# Shaping a small helical binder to a histidine triad protein

The surface this binder covers consists of a helix near the target's C-terminus, the loop leading into it, and a few neighbouring loops and helical turns. The target is a histidine triad domain protein from Lachnospiraceae, and the binder is a 63-residue minibinder that meets it with two helices.

Target sequence: MRCMYCEEGGPDLIRIRKVKRHTLYLHRDQTYPGRCILAAEQHIKKLTDLTAEEYTQLCREMYTAAVILNRLFSPDKINYAILGDCSEHLHIHIVPKYKEKKNWGYLFEMNEEHPVLLENEAYEAVRQRIIKELEREEAAL

Starting binder: GERQEELIEELKQAVEYLKNQFKRLKENGEINSEDEEIFKDIIEIFERILEEEERELRAEERR

Folding the sequences together gives this model.
């Protein structure tokens, strides 16, 4: 099976852009508004295949994504998960959570039976807004 | 700027589409009460983002 992260991110994801080296995707399932995935630039299967410096860079980019999501979505918390049982390409789930809303206090549901899906125009507008925030972060460096 | 004005128009359109989508889902009985609240929150988030962009544009025009 071909790796979805090496190509276009698969049918459940909308590619935003690289943060610096790693690619940020908007998840089509917006049951947790702002749900994203940060995928490693290279097809790396294990976190420990990264050098410490490479892992540090991945963490910096996760942090950049988190800052933007906090600003745009005002979540009460963001959950971060590195799994990979099914898609081995190293990626981080970045899942904003809201008090007294879906699964507060519990693990997010990765595969919602009835996901909250948006119109394409809404995905594109928020995608562009995130791109604008990423450009602001680049200019500040 | 021109890009900011384009983003504002995209956000306005997105809010309109979300509201119409929400109305259709409710009319068709295709949304439960929990997901209804999530959808309302999404619309409010887009509205806030739009308001912030509009506020930034006005501030830039005064400078």
């Amino acid at each position: 099976m071909r790796c979805m992260y090496c190509e276009e991110g698969g049918p459940d994801l909308i590619r935003i852009r690289k943060v610096k080296r790693h690619t940020l995707y908007l998840h089509r399932d917006q049951t947790y508004p702002g749900r994203c995935i940060l995928a490693a630039e290279q097809h790396i299967k294990k976190l420990t295949d990264l050098t410490a410096e490479e892992y540090t860079q991945l963490c910096r980019e996760m942090y950049t994504a988190a800052v933007i999501l906090n600003r745009l979505f005002s979540p009460d918390k963001i959950n971060y998960a590195i799994l990979g049982d099914c898609s081995e390409h190293l990626h981080i789930h970045i899942v904003p959570k809201y008090k007294e809303k879906k699964n507060w206090g519990y693990l997010f549901e990765m595969n919602e039976e009835h996901p909250v899906l948006l119109e394409n125009e809404a995905y594109e507008a928020v995608r562009q807004r995130i791109i604008k925030e990423l450009e602001r972060e680049e200019a500040a460096l | 700027g021109e890009r900011q004005e384009e983003l504002i128009e995209e956000l306005k359109q997105a809010v309109e589409y979300l509201k119409n989508q929400f109305k259709r889902l409710k009319e068709n009985g295709e949304i439960n009460s929990e997901d209804e609240e999530i959808f309302k929150d999404i619309i409010e988030i887009f509205e806030r983002i739009l308001e912030e962009e509009e506020r930034e544009l006005r501030a830039e025009e005064r400078r």

All structures and effects here are computed, not measured, and come from comparing predicted interfaces. Each candidate is made from the best design so far, called the parent. Substituted residues are always the binder's, and the partners they contact are the target's.

## The binder's N-terminus and helix faces

In which direction does the combination of Glu2 to Leu, Ile38 to Thr and Glu44 to Lys push predicted binding?

Result: Sharply upward, making this the new parent. Leu2, in the N-terminal loop, rests against the target's Gln128, whereas glutamate had no lasting partner. On the second helix, Thr38 keeps isoleucine's contacts with Thr31 and Val116 and adds Pro33. Position 44 stays off the interface. The added packing may explain the gain, though no single substitution can be credited.

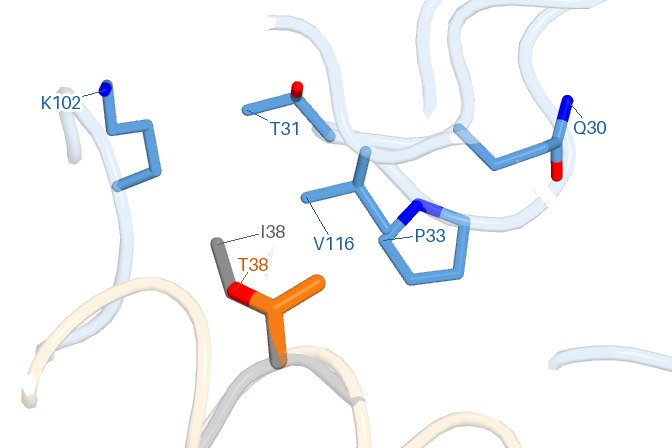
Ile38 to Thr near Thr31, Pro33 and Val116, with the old side chain gray, the new one orange and target residues blue. Dashes in these pictures mark polar contacts in a single prediction; the text follows the consensus of the predictions, so the two can differ.

Is a candidate with Leu7 to Phe, Leu18 to Ala and Phe39 to Tyr predicted to bind worse than the parent?

Result: Yes, far worse, and it cannot be placed reliably on the target. In the parent, Leu7 lies against Gln128 and Arg129, Leu18 against Leu118 and Ala122, and Phe39 against Val116 and Leu118. Added bulk, a cavity or a buried hydroxyl could each disturb this fit.

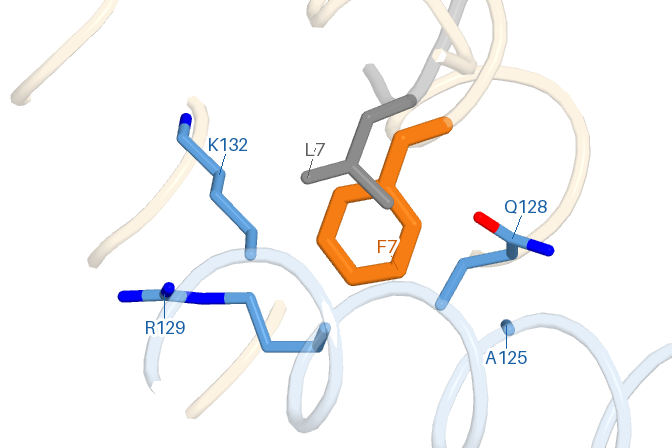
Leu7 to Phe beside the target's Gln128 and Arg129.

Would you expect Asp35 to Gln with Ile49 to Phe to hold the target more firmly?

Result: Yes, more firmly in the prediction, and both are carried forward. Asp35 only leaned on Val116, but the longer glutamine also meets His114 and hydrogen-bonds to the backbone of His114 and Pro115. Phe49 keeps isoleucine's contact with Arg129 and reaches Leu72 and Phe73, nonpolar partners that suit an aromatic ring.

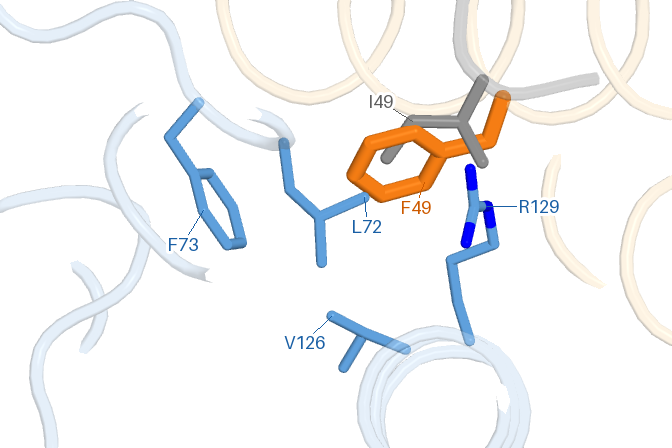
Ile49 to Phe among the target's Leu72, Phe73 and Arg129.

How is predicted binding affected by Gln21 to Leu, Phe49 to Tyr and Glu56 to Val?

Result: Very negatively, with no dependable model of the complex. Leucine cannot make Gln21's hydrogen bond to the Leu117 backbone, valine cannot form Glu56's salt bridges with Lys132 and Arg136, and tyrosine adds a hydroxyl to a ring with nonpolar neighbours. Any of these could contribute.

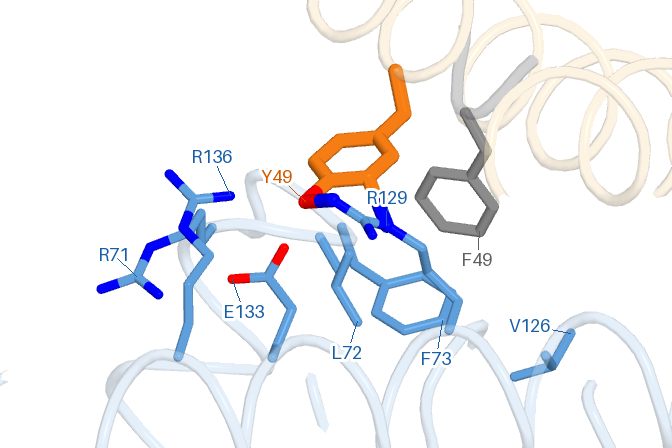
Phe49 to Tyr near the target's Leu72, Phe73 and Arg129.

## Along the target's C-terminal helix

Where does a candidate with Ala14 to Pro and Glu52 to Asp land relative to the parent?

Result: Below it in predicted binding. Ala14 skims Glu121, Ala122 and Ala125, while proline presses on Ala125. Asp52 preserves the salt bridge to Arg129. Proline may distort the first helix, which would fit the binder's Gly1, Leu2 and Leu7 losing contacts.

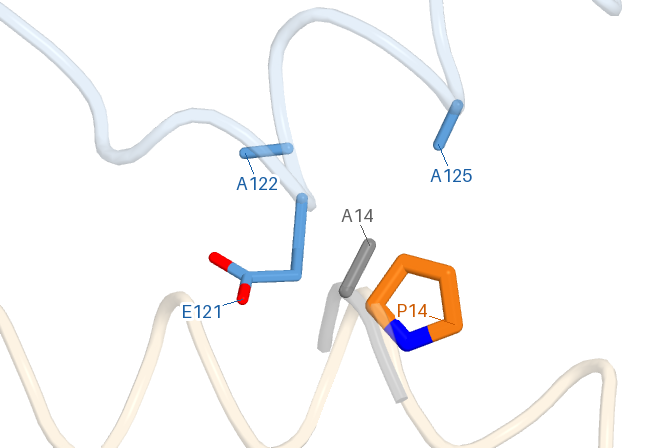
Ala14 to Pro facing the target's Glu121, Ala122 and Ala125.

Which way do Glu10 to Leu, Phe39 to Lys and Arg48 to Lys move predicted binding?

Result: Essentially nowhere, so the parent stays. Leu10 settles against Glu121, Glu124 and Ala125, where glutamate made only glancing contact. Lys39 keeps Val116 and trades Leu118 for a hydrogen bond to the Leu117 backbone, while Lys48 loses arginine's bond to the Leu72 backbone. Gains and losses may cancel.

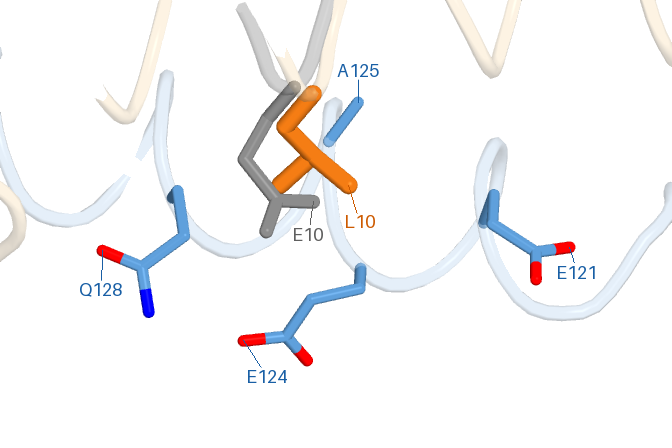
Glu10 to Leu beside the target's Glu121, Glu124 and Ala125.

Is the candidate with Glu10 to Asp and Arg48 to Asn a worse predicted binder than the parent?

Result: Yes, it is worse. Asp10 keeps a negative charge near an acidic patch and only grazes Ala125. Asn48, apparently too short to reach the Leu72 backbone, has no consistent partner.

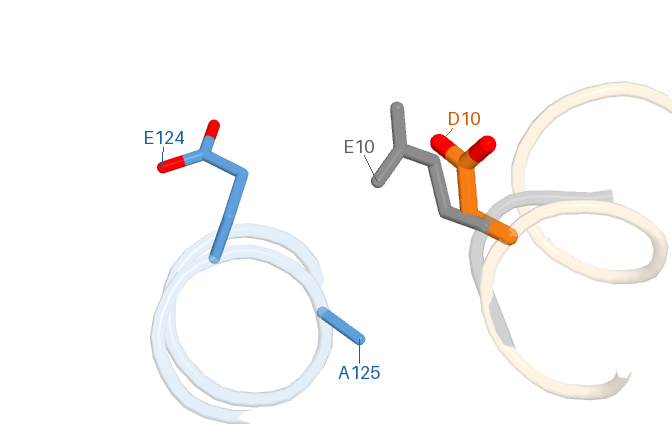
Glu10 to Asp near the target's Glu124 and Ala125.

## The loops and their charged rim

Do you think Arg24 to Trp with Asp41 to Tyr leaves the target more firmly bound?

Result: No, far less firmly in the model. Salt bridges from Arg24 to Glu119 and from Asp41 to Lys101 both disappear. Trp24 finds no partner. Tyr41 meets Tyr98 and hydrogen-bonds to the Phe73 backbone, which seems poor compensation for the lost charge pairs.

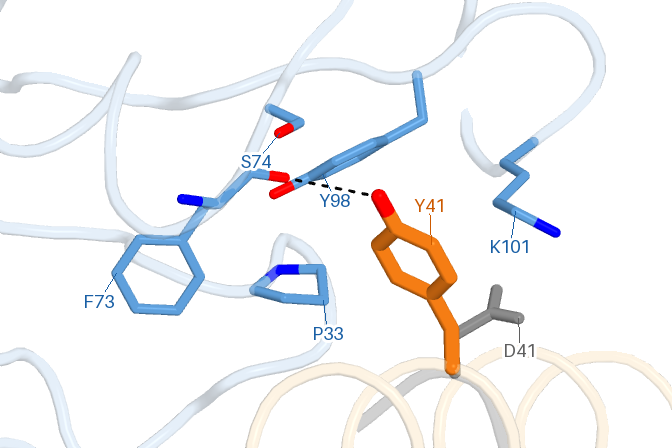
Asp41 to Tyr near the target's Phe73, Tyr98 and Lys101.

What do Gln21 to Ile and Glu37 to Ala do to predicted binding?

Result: They weaken it greatly, and the binder's placement becomes uncertain. Isoleucine has no amide to bond with the Leu117 backbone, and alanine cannot pair with Lys101 as Glu37 does. Their separate effects are unknown.

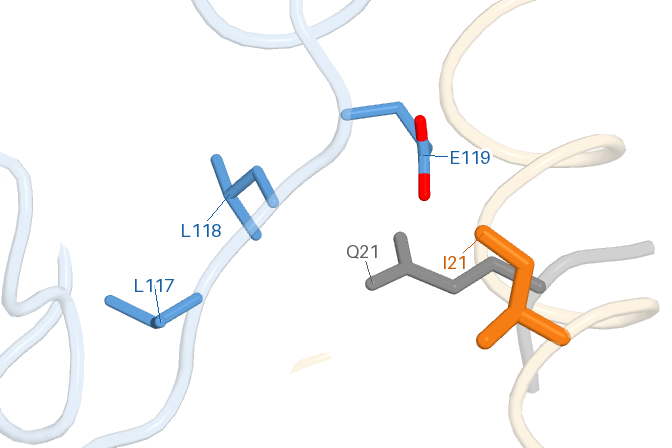
Gln21 to Ile beside the target's Leu117, Leu118 and Glu119.

Where does Ala14 to Glu with Thr38 to Ile fall against the parent?

Result: Far below it in the prediction. Ile38 touches the same Thr31, Pro33 and Val116 as threonine, so contacts reveal little there. Glu14 hydrogen-bonds to the Ala122 backbone but lies against Glu121, where crowding and like charge are plausible costs.

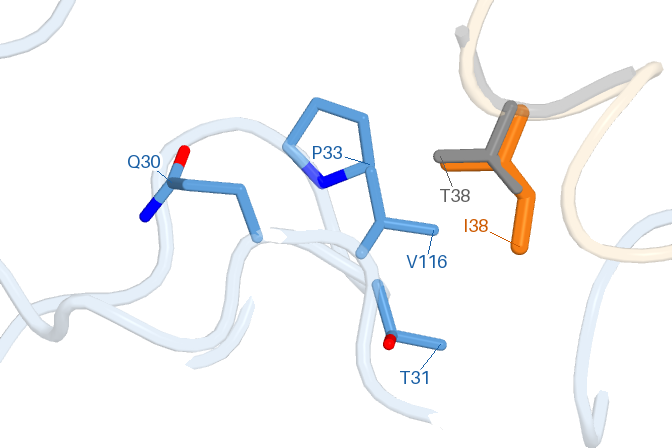
Thr38 to Ile near the target's Thr31, Pro33 and Val116.

In which direction do Glu34 to Tyr, Phe39 to Asp and Ile42 to Gln push predicted binding?

Result: Steeply downward. Tyr34 still touches Lys102, but without a salt bridge. Asp39 gives up both Val116 and Leu118. Gln42 retains Pro33 and Leu118 and bonds to the Gln30 backbone, yet this nonpolar patch is probably ill served by its more polar cover.

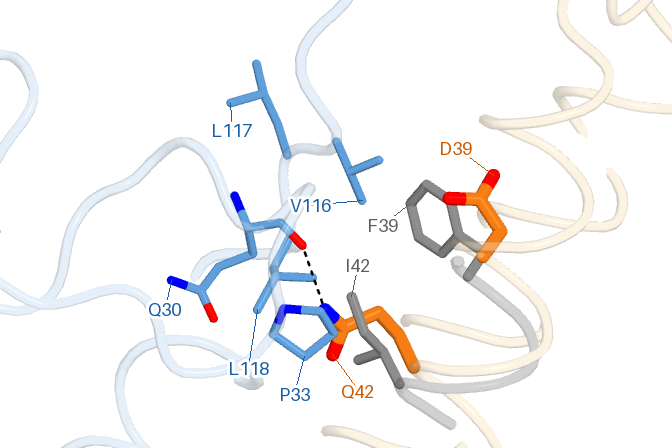
Ile42 to Gln and Phe39 to Asp near the target's Gln30, Pro33, Val116 and Leu118.

## Where the loop joins the C-terminal helix

Is a candidate with Tyr17 to Ala, Asn32 to Val and Phe46 to Leu predicted to be worse than the parent?

Result: No, it is about equivalent, and the parent is kept. Ala17 retains Glu121 and adds Glu119, and Val32, in the binder's connecting loop, sits closer against His114 than asparagine did. Leu46 keeps Ala122 but loses Val126. Neither ring appears essential in this combination.

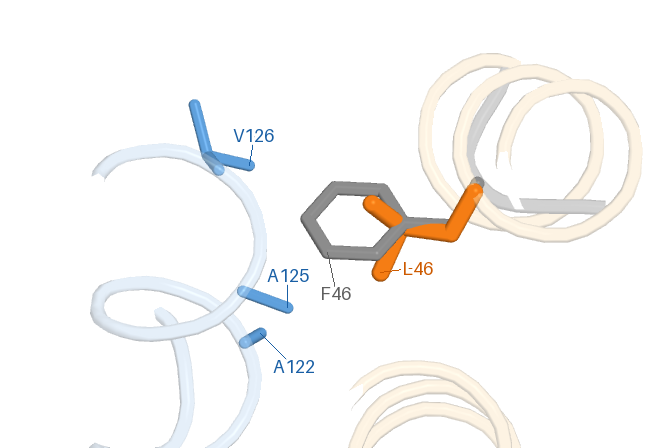
Phe46 to Leu facing the target's Ala122, Ala125 and Val126.

Might Gln21 to Asn with Asp41 to Tyr give a firmer predicted hold?

Result: No, a less firm one. The shorter Asn21 touches Glu119 but loses Leu118 and the bond to Leu117. Tyr41 lies against Tyr98 and Lys101 without aspartate's salt bridge, and the binder's Arg24 also loses its pairing with Glu119.

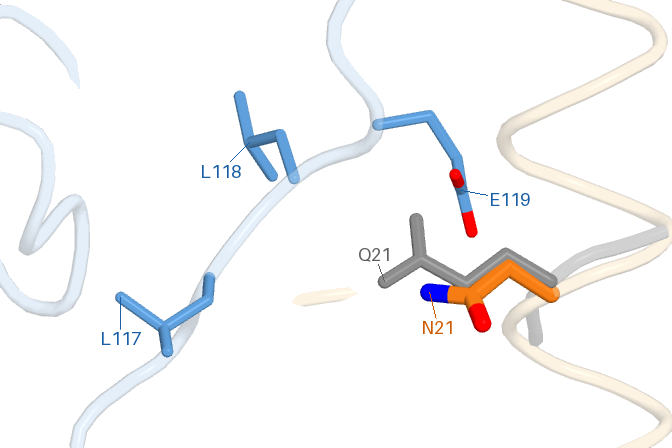
Gln21 to Asn beside the target's Leu117, Leu118 and Glu119.

How does predicted binding respond to Glu10 to Leu, Tyr17 to Ala and Glu61 to Gln?

Result: Positively, and this becomes the parent. Leu10 fits against Glu124, Ala125 and Gln128, replacing an acid near an acid with a nonpolar contact. Ala17 still meets Glu121, and position 61 remains off the interface. Leu10 is a plausible contributor, but both it and Ala17 have appeared in candidates with no net gain, so context seems to matter.

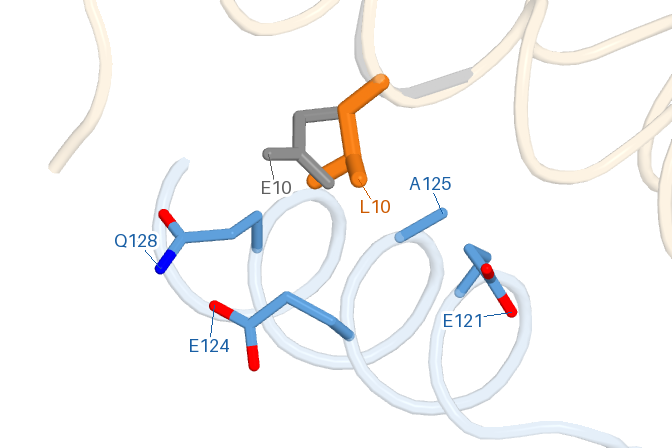
Glu10 to Leu beside the target's Glu124, Ala125 and Gln128.

## Nonpolar contacts across both binder helices

Where do Leu2 to Ala and Phe49 to Pro put the design relative to the parent?

Result: Far below it in modelled binding. Ala2 no longer reaches Gln128, and Pro49 keeps Arg129 but loses Leu72 and Phe73. Proline probably also bends the second helix, since the binder's nearby Arg48 and Glu52 lose their polar bonds.

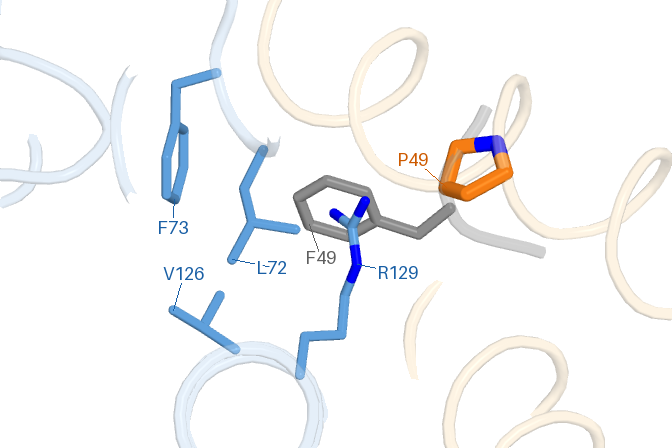
Phe49 to Pro near the target's Leu72, Phe73 and Arg129.

Which way do Leu10 to Gln, Phe49 to Asp and Glu56 to Asp shift predicted binding?

Result: A long way down. Of leucine's partners, Gln10 holds only Gln128. Asp49 merely brushes Leu72 and Arg129, and the shorter Asp56 loses the salt bridge to Lys132. Keeping a charge seems to do little without enough reach.

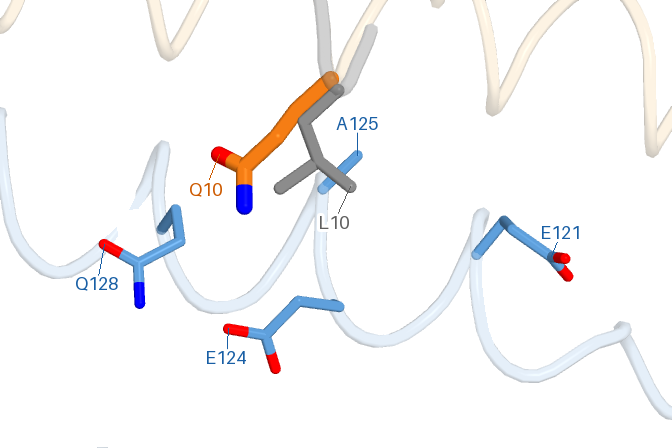
Leu10 to Gln beside the target's Glu124, Ala125 and Gln128.

Is the candidate with Leu10 to Phe, Gln21 to His and Thr38 to Leu expected to bind worse than the parent?

Result: Yes, much worse. Phe10 only skims the residues that leucine fitted against. His21 hydrogen-bonds to Glu119 instead of the Leu117 backbone, and Leu38 loses Pro33. The binder's Gln35 and Glu37 also shed contacts, suggesting that the bulkier side chains shift its seating.

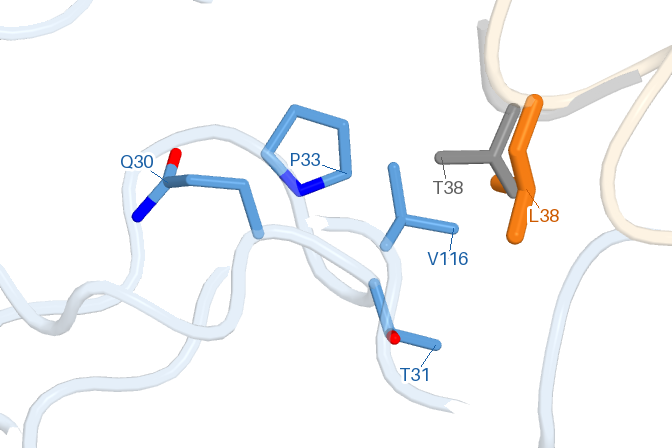
Thr38 to Leu near the target's Thr31, Pro33 and Val116.

Would you expect Gln21 to Met with Phe46 to Leu to bind the target more firmly?

Result: No, about as firmly in the prediction, so the parent stands. Met21 keeps Leu118 and Glu119 without the backbone hydrogen bond, which suggests that a long, unbranched shape may matter more than that bond. Leu46 makes only light contact with Ala122, Ala125 and Val126, all of which phenylalanine covered.

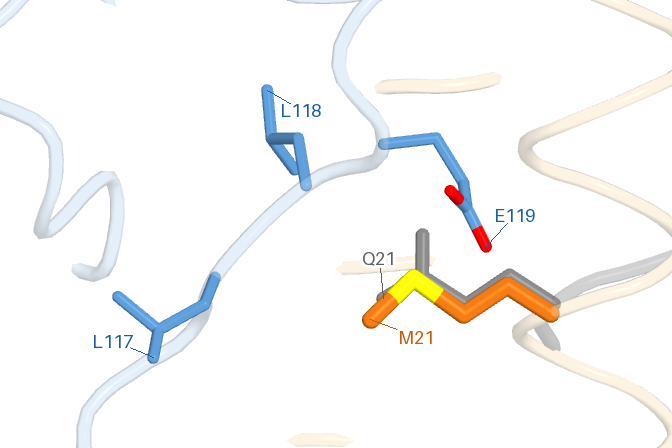
Gln21 to Met beside the target's Leu117, Leu118 and Glu119.

## What this target wants from a binder

The best design carries Glu2 to Leu, Glu10 to Leu, Tyr17 to Ala, Asp35 to Gln, Ile38 to Thr, Glu44 to Lys, Ile49 to Phe and Glu61 to Gln. It is predicted to bind far better than the start, with a confidently modelled interface.

Final binder: GLRQEELIELLKQAVEALKNQFKRLKENGEINSEQEETFKDIIKIFERFLEEEERELRAEQRR

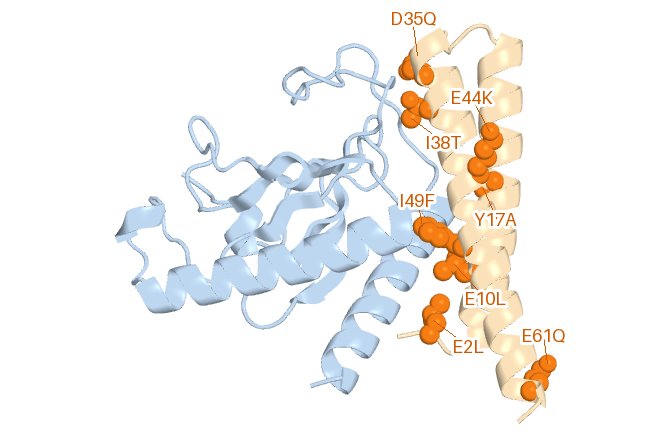
The final complex, with the target pale blue, the binder pale orange and side chains that differ from the start as orange spheres.

Because substitutions came in groups, the preferences at individual positions are inferences. The predictions favor a close nonpolar fit along the target's C-terminal helix, with leucine at binder positions 2, 10 and 18, a small alanine at 14, and phenylalanine or leucine at 46. Phenylalanine at 49 spans the target's Leu72, Phe73 and Arg129.

Against the target's loops, they favor glutamine at binder position 35 for backbone hydrogen bonds, compact threonine at 38, phenylalanine at 39 (lysine is tolerated in one combination), isoleucine at 42, and glutamine or methionine at 21. Around the rim they favor complementary charges: the binder's Arg24 for the target's Glu119, and acids at 34, 37, 41, 52, 53 and 56 for its Lys101, Lys102, Arg129 and Lys132.

The predictions argue against proline within the binder's helices, acids at 14, 39 or 49, shortened or branched side chains at 21, extra bulk at 38, and aromatic rings in place of salt bridges.